Interviewer: What surface does this minibinder cover on its target, a UspA domain-containing protein from Chromatiales?

Designer: It covers a strand near the target's C-terminus, neighbouring loops and helices, and the N-terminal segment. All structures and binding outcomes here are computed, not measured.

Interviewer: The target is: MSLYHRIIVPMDDSLAAHAGLRAAIDLAQDQQAALKIIAVVDEASEGYSGGELGWIPPAEMNSEMESGARQLLQEAEQRAVAAGLSPESELIVAPDGHVARHIGAAATAWQADLIVLGTHGRHGFSRWLLGSTTENLLRGLAIALHIVPCTQAESART

The starting 86-residue binder is: HLSPARRARFREKRRELIDAYLAYFRERGRPPDLDAIEVIVEEDEPDPIFVARIDGHILAPRFGPDDEPALDRFVAFAKLLIERLA

This is the structural model for those sequences.
């Protein structure tokens, strides 16, 4: 019997995020679950003054961040397909910068029953030991959370 | 509002998960690593918390008003994770 049916995994380019993706793919195969891969882009609503570079318009900065996130999603999707899955993917533009809220909203809208996140591991359980994004997810959602440590094999390669 | 029955249920599930971890290693003739498993139950009323750390993995079932099936599913998932770590 499958325990989880709809698994969502947020991505960025960190080693921890790749550990989360690998675990989500492996679990989706084991559980015969649907997989959705998301990237949240925190976009500027105002331009950036770059000193000698001058004013950088929000549209130019945001276009570069979105392009990077789309490539990240394509690569993650290809890894899931290579494992025999048919994943969904979504780029989420977050003009307010509330990454955890947007992850939670995407999980809720897609009816995910599990969120898988990678992390660089922390000792102890004080205040849930994780960054503000993970703490907000733990306290704000009725969706299960699996946090995956960055593996020793991945750390050894660096 | 964490009722006495709900508190007893959280503690029962904590014990069940720890027992499953110990049984897994006993069945294989291996000593368990007691430092590799930790289950925290925080019963603060606004945000009840059940968190398990198993071999560096952190599992948190999220609860709503009808959380009994979620807790059972979470414990079953944690048991599955224990088996995969072998």
């Amino acid at each position: 019997m499958s325990l989880y049916h709809r698994i969502i995994v947020p991505m960025d380019d960190s080693l921890a995020a790749h550990a989360g993706l690998r675990a989500a793919i492996d679990l989706a195969q084991d559980q015969q679950a649907a997989l959705k891969i998301i990237a949240v882009v925190d976009e500027a609503s105002e331009g950036y003054s770059g000193g000698e570079l001058g004013w950088i318009p929000p549209a130019e900065m945001n276009s570069e961040m979105e392009s990077g996130a789309r490539q990240l999603l394509q690569e993650a999707e290809q890894r899931a397909v290579a494992a025999g899955l048919s994943p969904e993917s979504e780029l989420i533009v977050a003009p307010d910068g509330h990454v955890a809220r947007h992850i939670g909203a995407a999980a809720t809208a897609w009816q995910a029953d599990l969120i898988v996140l990678g992390t660089h591991g922390r000792h102890g359980f004080s205040r849930w030991l994780l960054g503000s994004t993970t703490e907000n997810l733990l306290r704000g959602l009725a969706i299960a959370l699996h946090i995956v440590p960055c593996t020793q094999a991945e750390s050894a390669r660096t | 509002h964490l009722s006495p029955a709900r508190r007893a249920r959280f503690r029962e599930k904590r014990r069940e998960l720890i027992d499953a971890y110990l049984a897994y290693f006993r069945e294989r003739g291996r000593p368990p690593d007691l430092d590799a498993i930790e289950v925290i139950v925080e019963e603060d009323e606004p945000d009840p918390i059940f968190v398990a750390r198993i071999d560096g993995h952190i599992l948190a079932p999220r609860f709503g008003p009808d959380d009994e099936p979620a807790l059972d599913r979470f414990v079953a998932f944690a048991k599955l994770l224990i088996e995969r770590l072998a």

Binder L59 touches target H146, R73 touches target L3 and Y4, R84 forms a salt bridge with target D30, and I40 has no steady partner. Does the I40L, L59S, R73S, R84H variant outperform the starting design?

Designer: No, it is predicted to underperform. No reliable bound arrangement emerges, perhaps because three contacting side chains shrink at once.

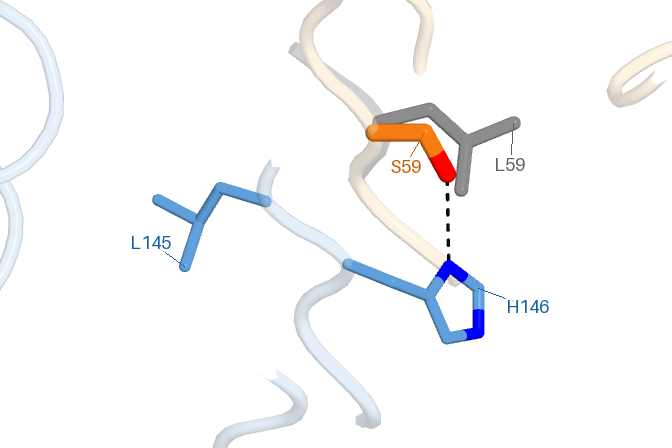
L59S beside target L145 and H146, with the old side chain gray, the new one orange and target residues blue. Here and below, any dashes link polar atoms that lie close in one sampled model; the discussion ignores those that don't recur across predictions.

Interviewer: Binder R62 hydrogen-bonds to the backbone of target L138, R139 and L141, while F77 rests against target Y4, L27 and H146. Does R62K with F77Y weaken or strengthen the association?

Designer: It strengthens the predicted association, making this variant the incumbent, the design that mutations now build on. K62 keeps only contacts with target A142 and I143. Y77 preserves the ring's packing and adds a hydrogen bond to target H146, plausibly the source of the gain, though neither mutation is isolated.

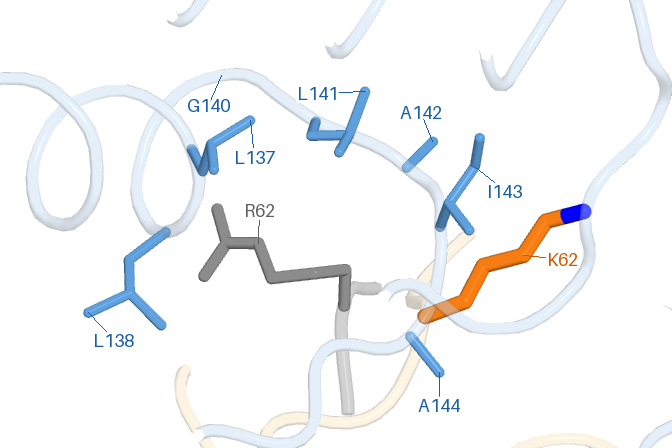
R62K near target L138, L141, A142 and I143.

Interviewer: Binder A60 pairs backbones with target L145, A76 touches target L3, and L80 grazes target L3 and Q31. Does the A60G, A76D, L80K variant hold on more tightly?

Designer: Seemingly not; its modelled grip loosens. G60 and D76 keep those contacts and K80 bridges to target D30, but K62 loses its packing. Glycine may make the strand too flexible, and aspartate may sit poorly against leucine.

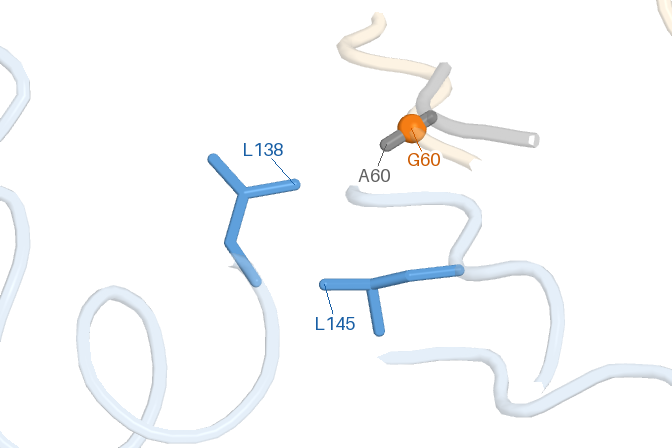
A60G beside target L138 and L145.

Interviewer: On the binder's second helix, R73, A76 and Y77 together cover target L3, Y4, L27 and H146, and R73 bridges to target D113. Does R73N, A76V, Y77V gain or lose affinity?

Designer: It loses a great deal of predicted affinity, with no convincing placement on the target. Removing both the ring and the long arginine probably leaves that largely nonpolar patch poorly covered.

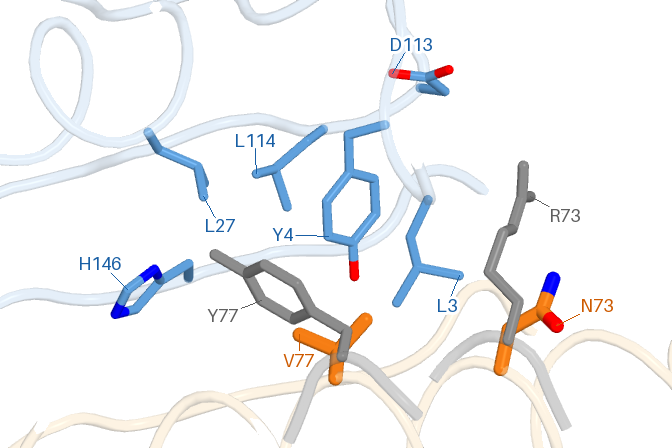
Y77V and R73N near target L3, Y4, D113 and H146.

Interviewer: Binder I40 touches target F125, F74 skims target Y4, and R73 and R84 pair with target D113 and D30. Does I40R, R73D, F74Y, R84V tighten or loosen the complex?

Designer: It loosens the modelled complex. Both salt bridges vanish, Y74 has no steady partner, and R40 meets target W128 but lies near the positive target R139. Poorer charge matching is a likely cause.

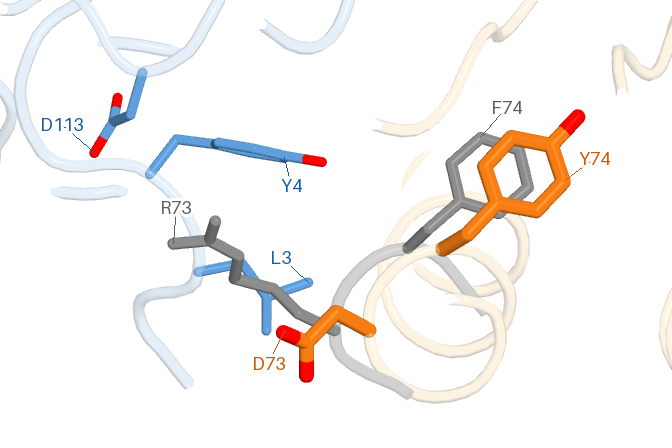
R73D and F74Y near target L3, Y4 and D113.

Interviewer: Binder K62 touches target A142 and I143, A76 meets target L3, and Y77 sits among target Y4, L27 and H146. Does K62A, A76R, Y77E leave binding intact?

Designer: No, it impairs predicted binding. A62 touches target I143 and A144, and R76 stays on target L3. E77 hydrogen-bonds to target Y4 and H146 but stops packing against target L27 and H146, suggesting that hydrogen bonds cannot replace the ring.

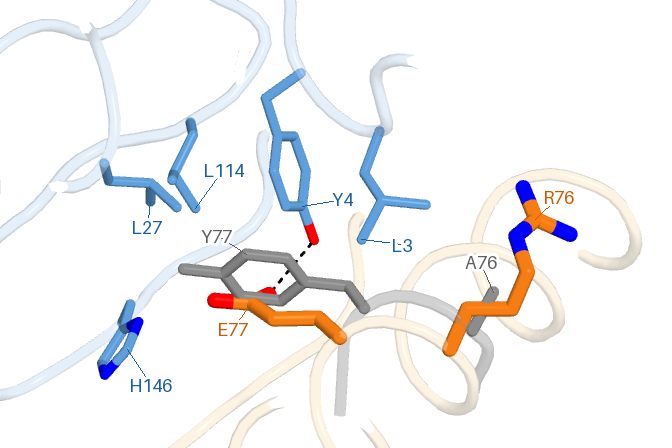
Y77E and A76R near target L3, Y4, L27 and H146.

Interviewer: Binder I58 pairs backbones with target I147 and touches target F125, while L81 brushes target H146. Does I58Y with L81F outperform the incumbent?

Designer: No, it is expected to underperform. Y58 keeps its contacts and adds target L130, and F81 leans on target H146, although binder V51 loses target F125. These contacts do not clearly explain the decline.

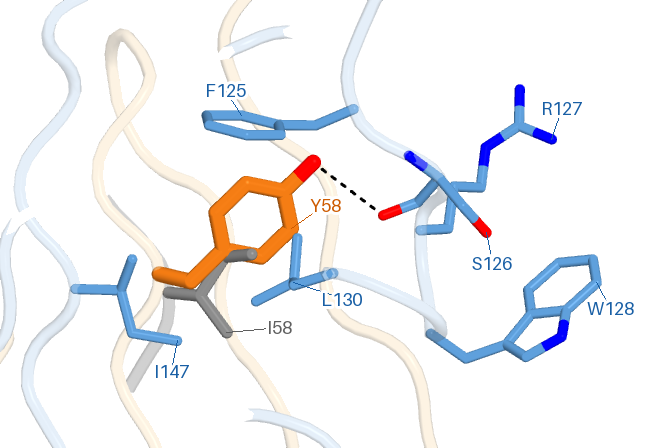
I58Y among target F125, L130 and I147.

Interviewer: Binder F10 has no steady target contact, P61 just reaches target A144, and K62 touches target A142 and I143. Does F10H, P61Q, K62R weaken or strengthen the association?

Designer: It strengthens it greatly in the prediction, and all three mutations carry forward. Q61 hydrogen-bonds to target A142's backbone and lies against target I143 and A144. R62 bonds to target L138's backbone and touches target R139, while H10 remains unengaged. Replacing proline, which lacks a backbone NH, may help the binder's third strand fit the target.

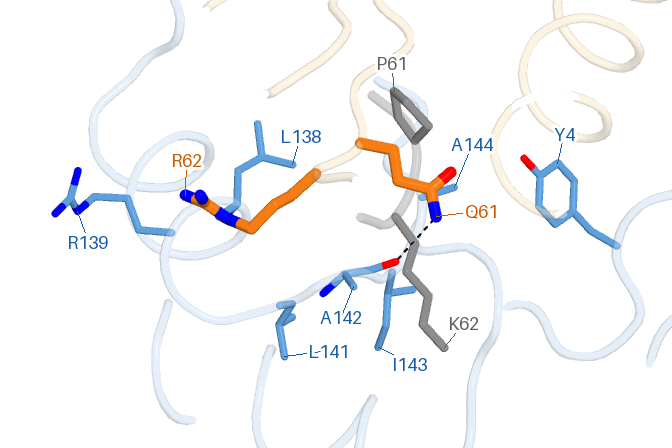
K62R and P61Q near target L138, R139 and A142, with the old binder laid onto the new pose.

Interviewer: Binder L59, A60 and Q61 run along target A142 to H146, and Y77 also bonds to target H146. Does the L59V, A60M, Q61L, Y77R variant hold on more tightly?

Designer: Seemingly not; its predicted grip loosens sharply, and its position becomes uncertain. Disturbing the strand and helix contacts together may be too much.

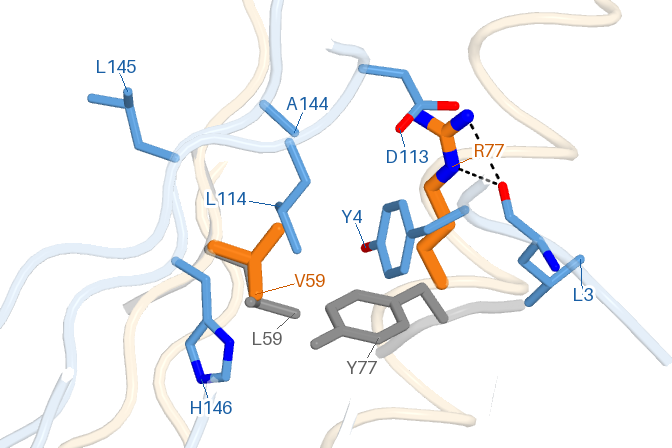
Y77R and L59V near target Y4, L145 and H146.

Interviewer: Binder V51 touches target W128, and R73 touches target L3 and Y4. Does V51L with R73F gain or lose affinity?

Designer: It loses predicted affinity. L51 has no steady contact and F73 keeps only target L3. Arginine's flexible reach may suit this spot better than a rigid ring.

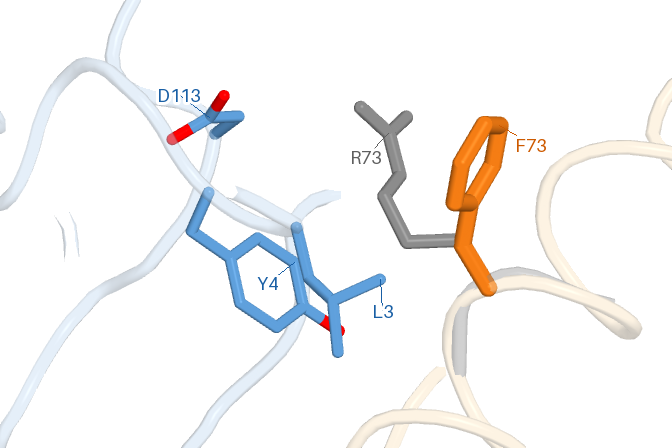
R73F near target L3, Y4 and D113.

Interviewer: Binder R53 lacks a steady partner, G56 grazes target I147 and P149, R62 engages target L138 and R139, and Y77 covers the patch around target Y4. Does R53W, G56L, R62L, Y77Q tighten or loosen the complex?

Designer: It loosens the modelled complex severely, leaving no trustworthy arrangement. Losing the ring is again a suspect, though replacing the arginines or the loop glycine could contribute.

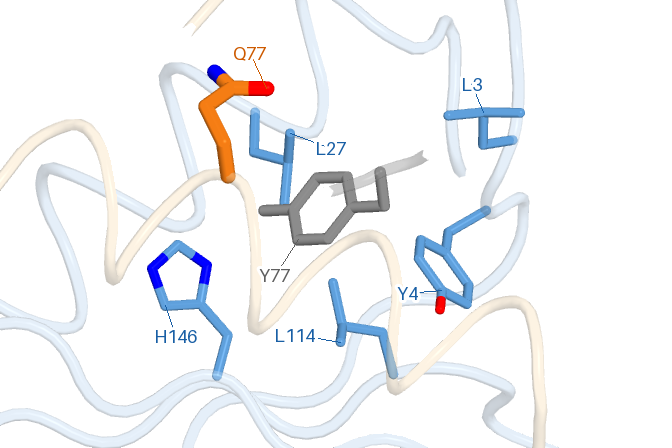
Y77Q near target Y4, L27 and H146, with the variant laid onto the earlier design's pose.

Interviewer: Binder V51, A60, R62 and L81 touch target W128, L138, R139 and H146, respectively. Does V51K, A60I, R62D, L81A leave binding intact?

Designer: No, computed binding suffers. K51 bridges to target E135 and I60 keeps the strand pairing, but D62 drops the bond to target L138 and A81 loses contact. Those losses may outweigh the new bridge.

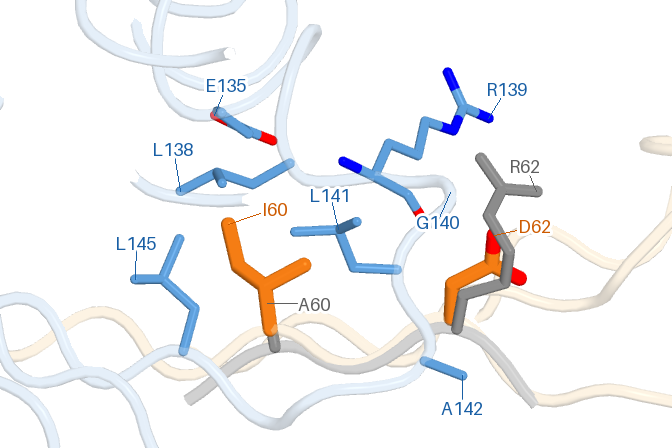
A60I and R62D near target L138, R139 and L145.

Interviewer: Binder A60, Q61 and R62 bond to the backbone of target L145, A142 and L138, respectively. Does A60L, Q61R, R62K outperform the incumbent?

Designer: No, they are predicted to perform alike, so the incumbent stays. L60 and R61 keep their bonds, while K62 bonds to target G140's backbone instead. This stretch seems to tolerate some variety.

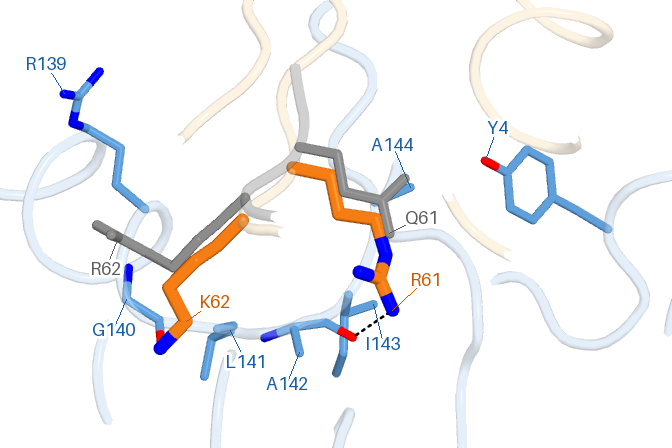
Q61R and R62K near target G140, A142 and I143.

Interviewer: Binder E38 skims target R127, R53 has no steady partner, and Y77 contacts target L3, Y4, L27 and H146. Does E38R, R53Q, Y77K weaken or strengthen the association?

Designer: It weakens the predicted association greatly, and no dependable complex appears. Lysine probably cannot reproduce tyrosine's broad packing face, though the other mutations may matter.

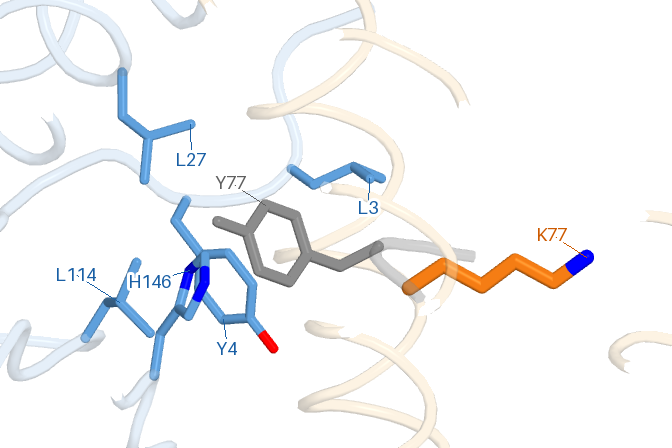
Y77K near target Y4, L27 and H146, with the variant laid onto the earlier design's pose.

Interviewer: Binder A36 sits unengaged in a loop, V51 touches target W128, L80 brushes target L3, D30 and Q31, and L81 touches target H146. Does A36R, V51R, L80Q, L81F hold on more tightly?

Designer: Seemingly yes, in the model, and it becomes the incumbent. R51 keeps target W128 and bridges to target E135, despite the nearby target R139. Q80 hydrogen-bonds to target Q31 and target M1's backbone, F81 rests on target H146, and R36 stays unengaged. Binder E38 and I40 also meet target W128. The gain may be shared between the binder's sheet and helix.

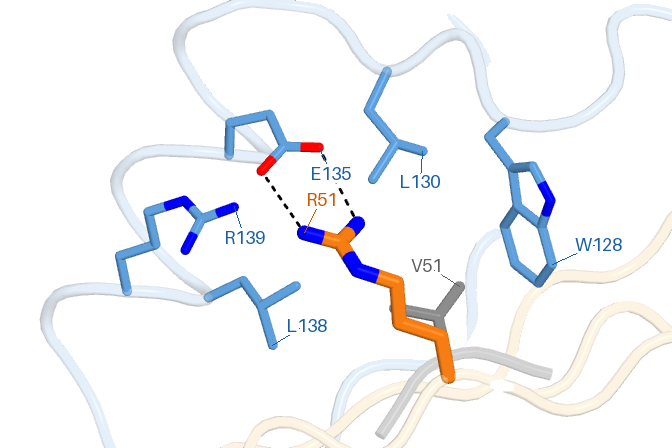
V51R near target W128, E135 and R139.

Interviewer: Which design is best overall?

Designer: That one, with a confidently modelled interface and far better predicted binding than the start. It carries F10H, A36R, V51R, P61Q, F77Y, L80Q and L81F: HLSPARRARHREKRRELIDAYLAYFRERGRPPDLDRIEVIVEEDEPDPIFRARIDGHILAQRFGPDDEPALDRFVAYAKQFIERLA

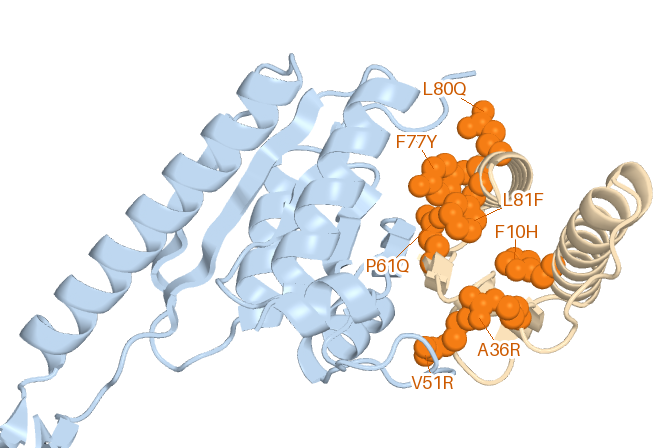
The final complex, with the target pale blue, the binder pale orange and side chains that differ from the start as orange spheres.

Interviewer: What does this target want from a binder?

Designer: The predictions favor a strand whose positions 58 and 60 pair with target I147 and L145, followed by glutamine or arginine at 61 and arginine or lysine at 62, long side chains where the target exposes its backbone. On the binder's helix, they favor tyrosine at 77 against target Y4, L27 and H146, arginines at 73 and 84 facing target D113 and D30, glutamine at 80 and a large nonpolar residue at 81. Arginine at binder 51 can reach both target W128 and E135.

Because mutations come in groups, individual preferences remain inferences. Still, the predictions argue against proline at binder 61, against giving up the positive side chains at 62 and 73, and above all against losing the aromatic ring at 77.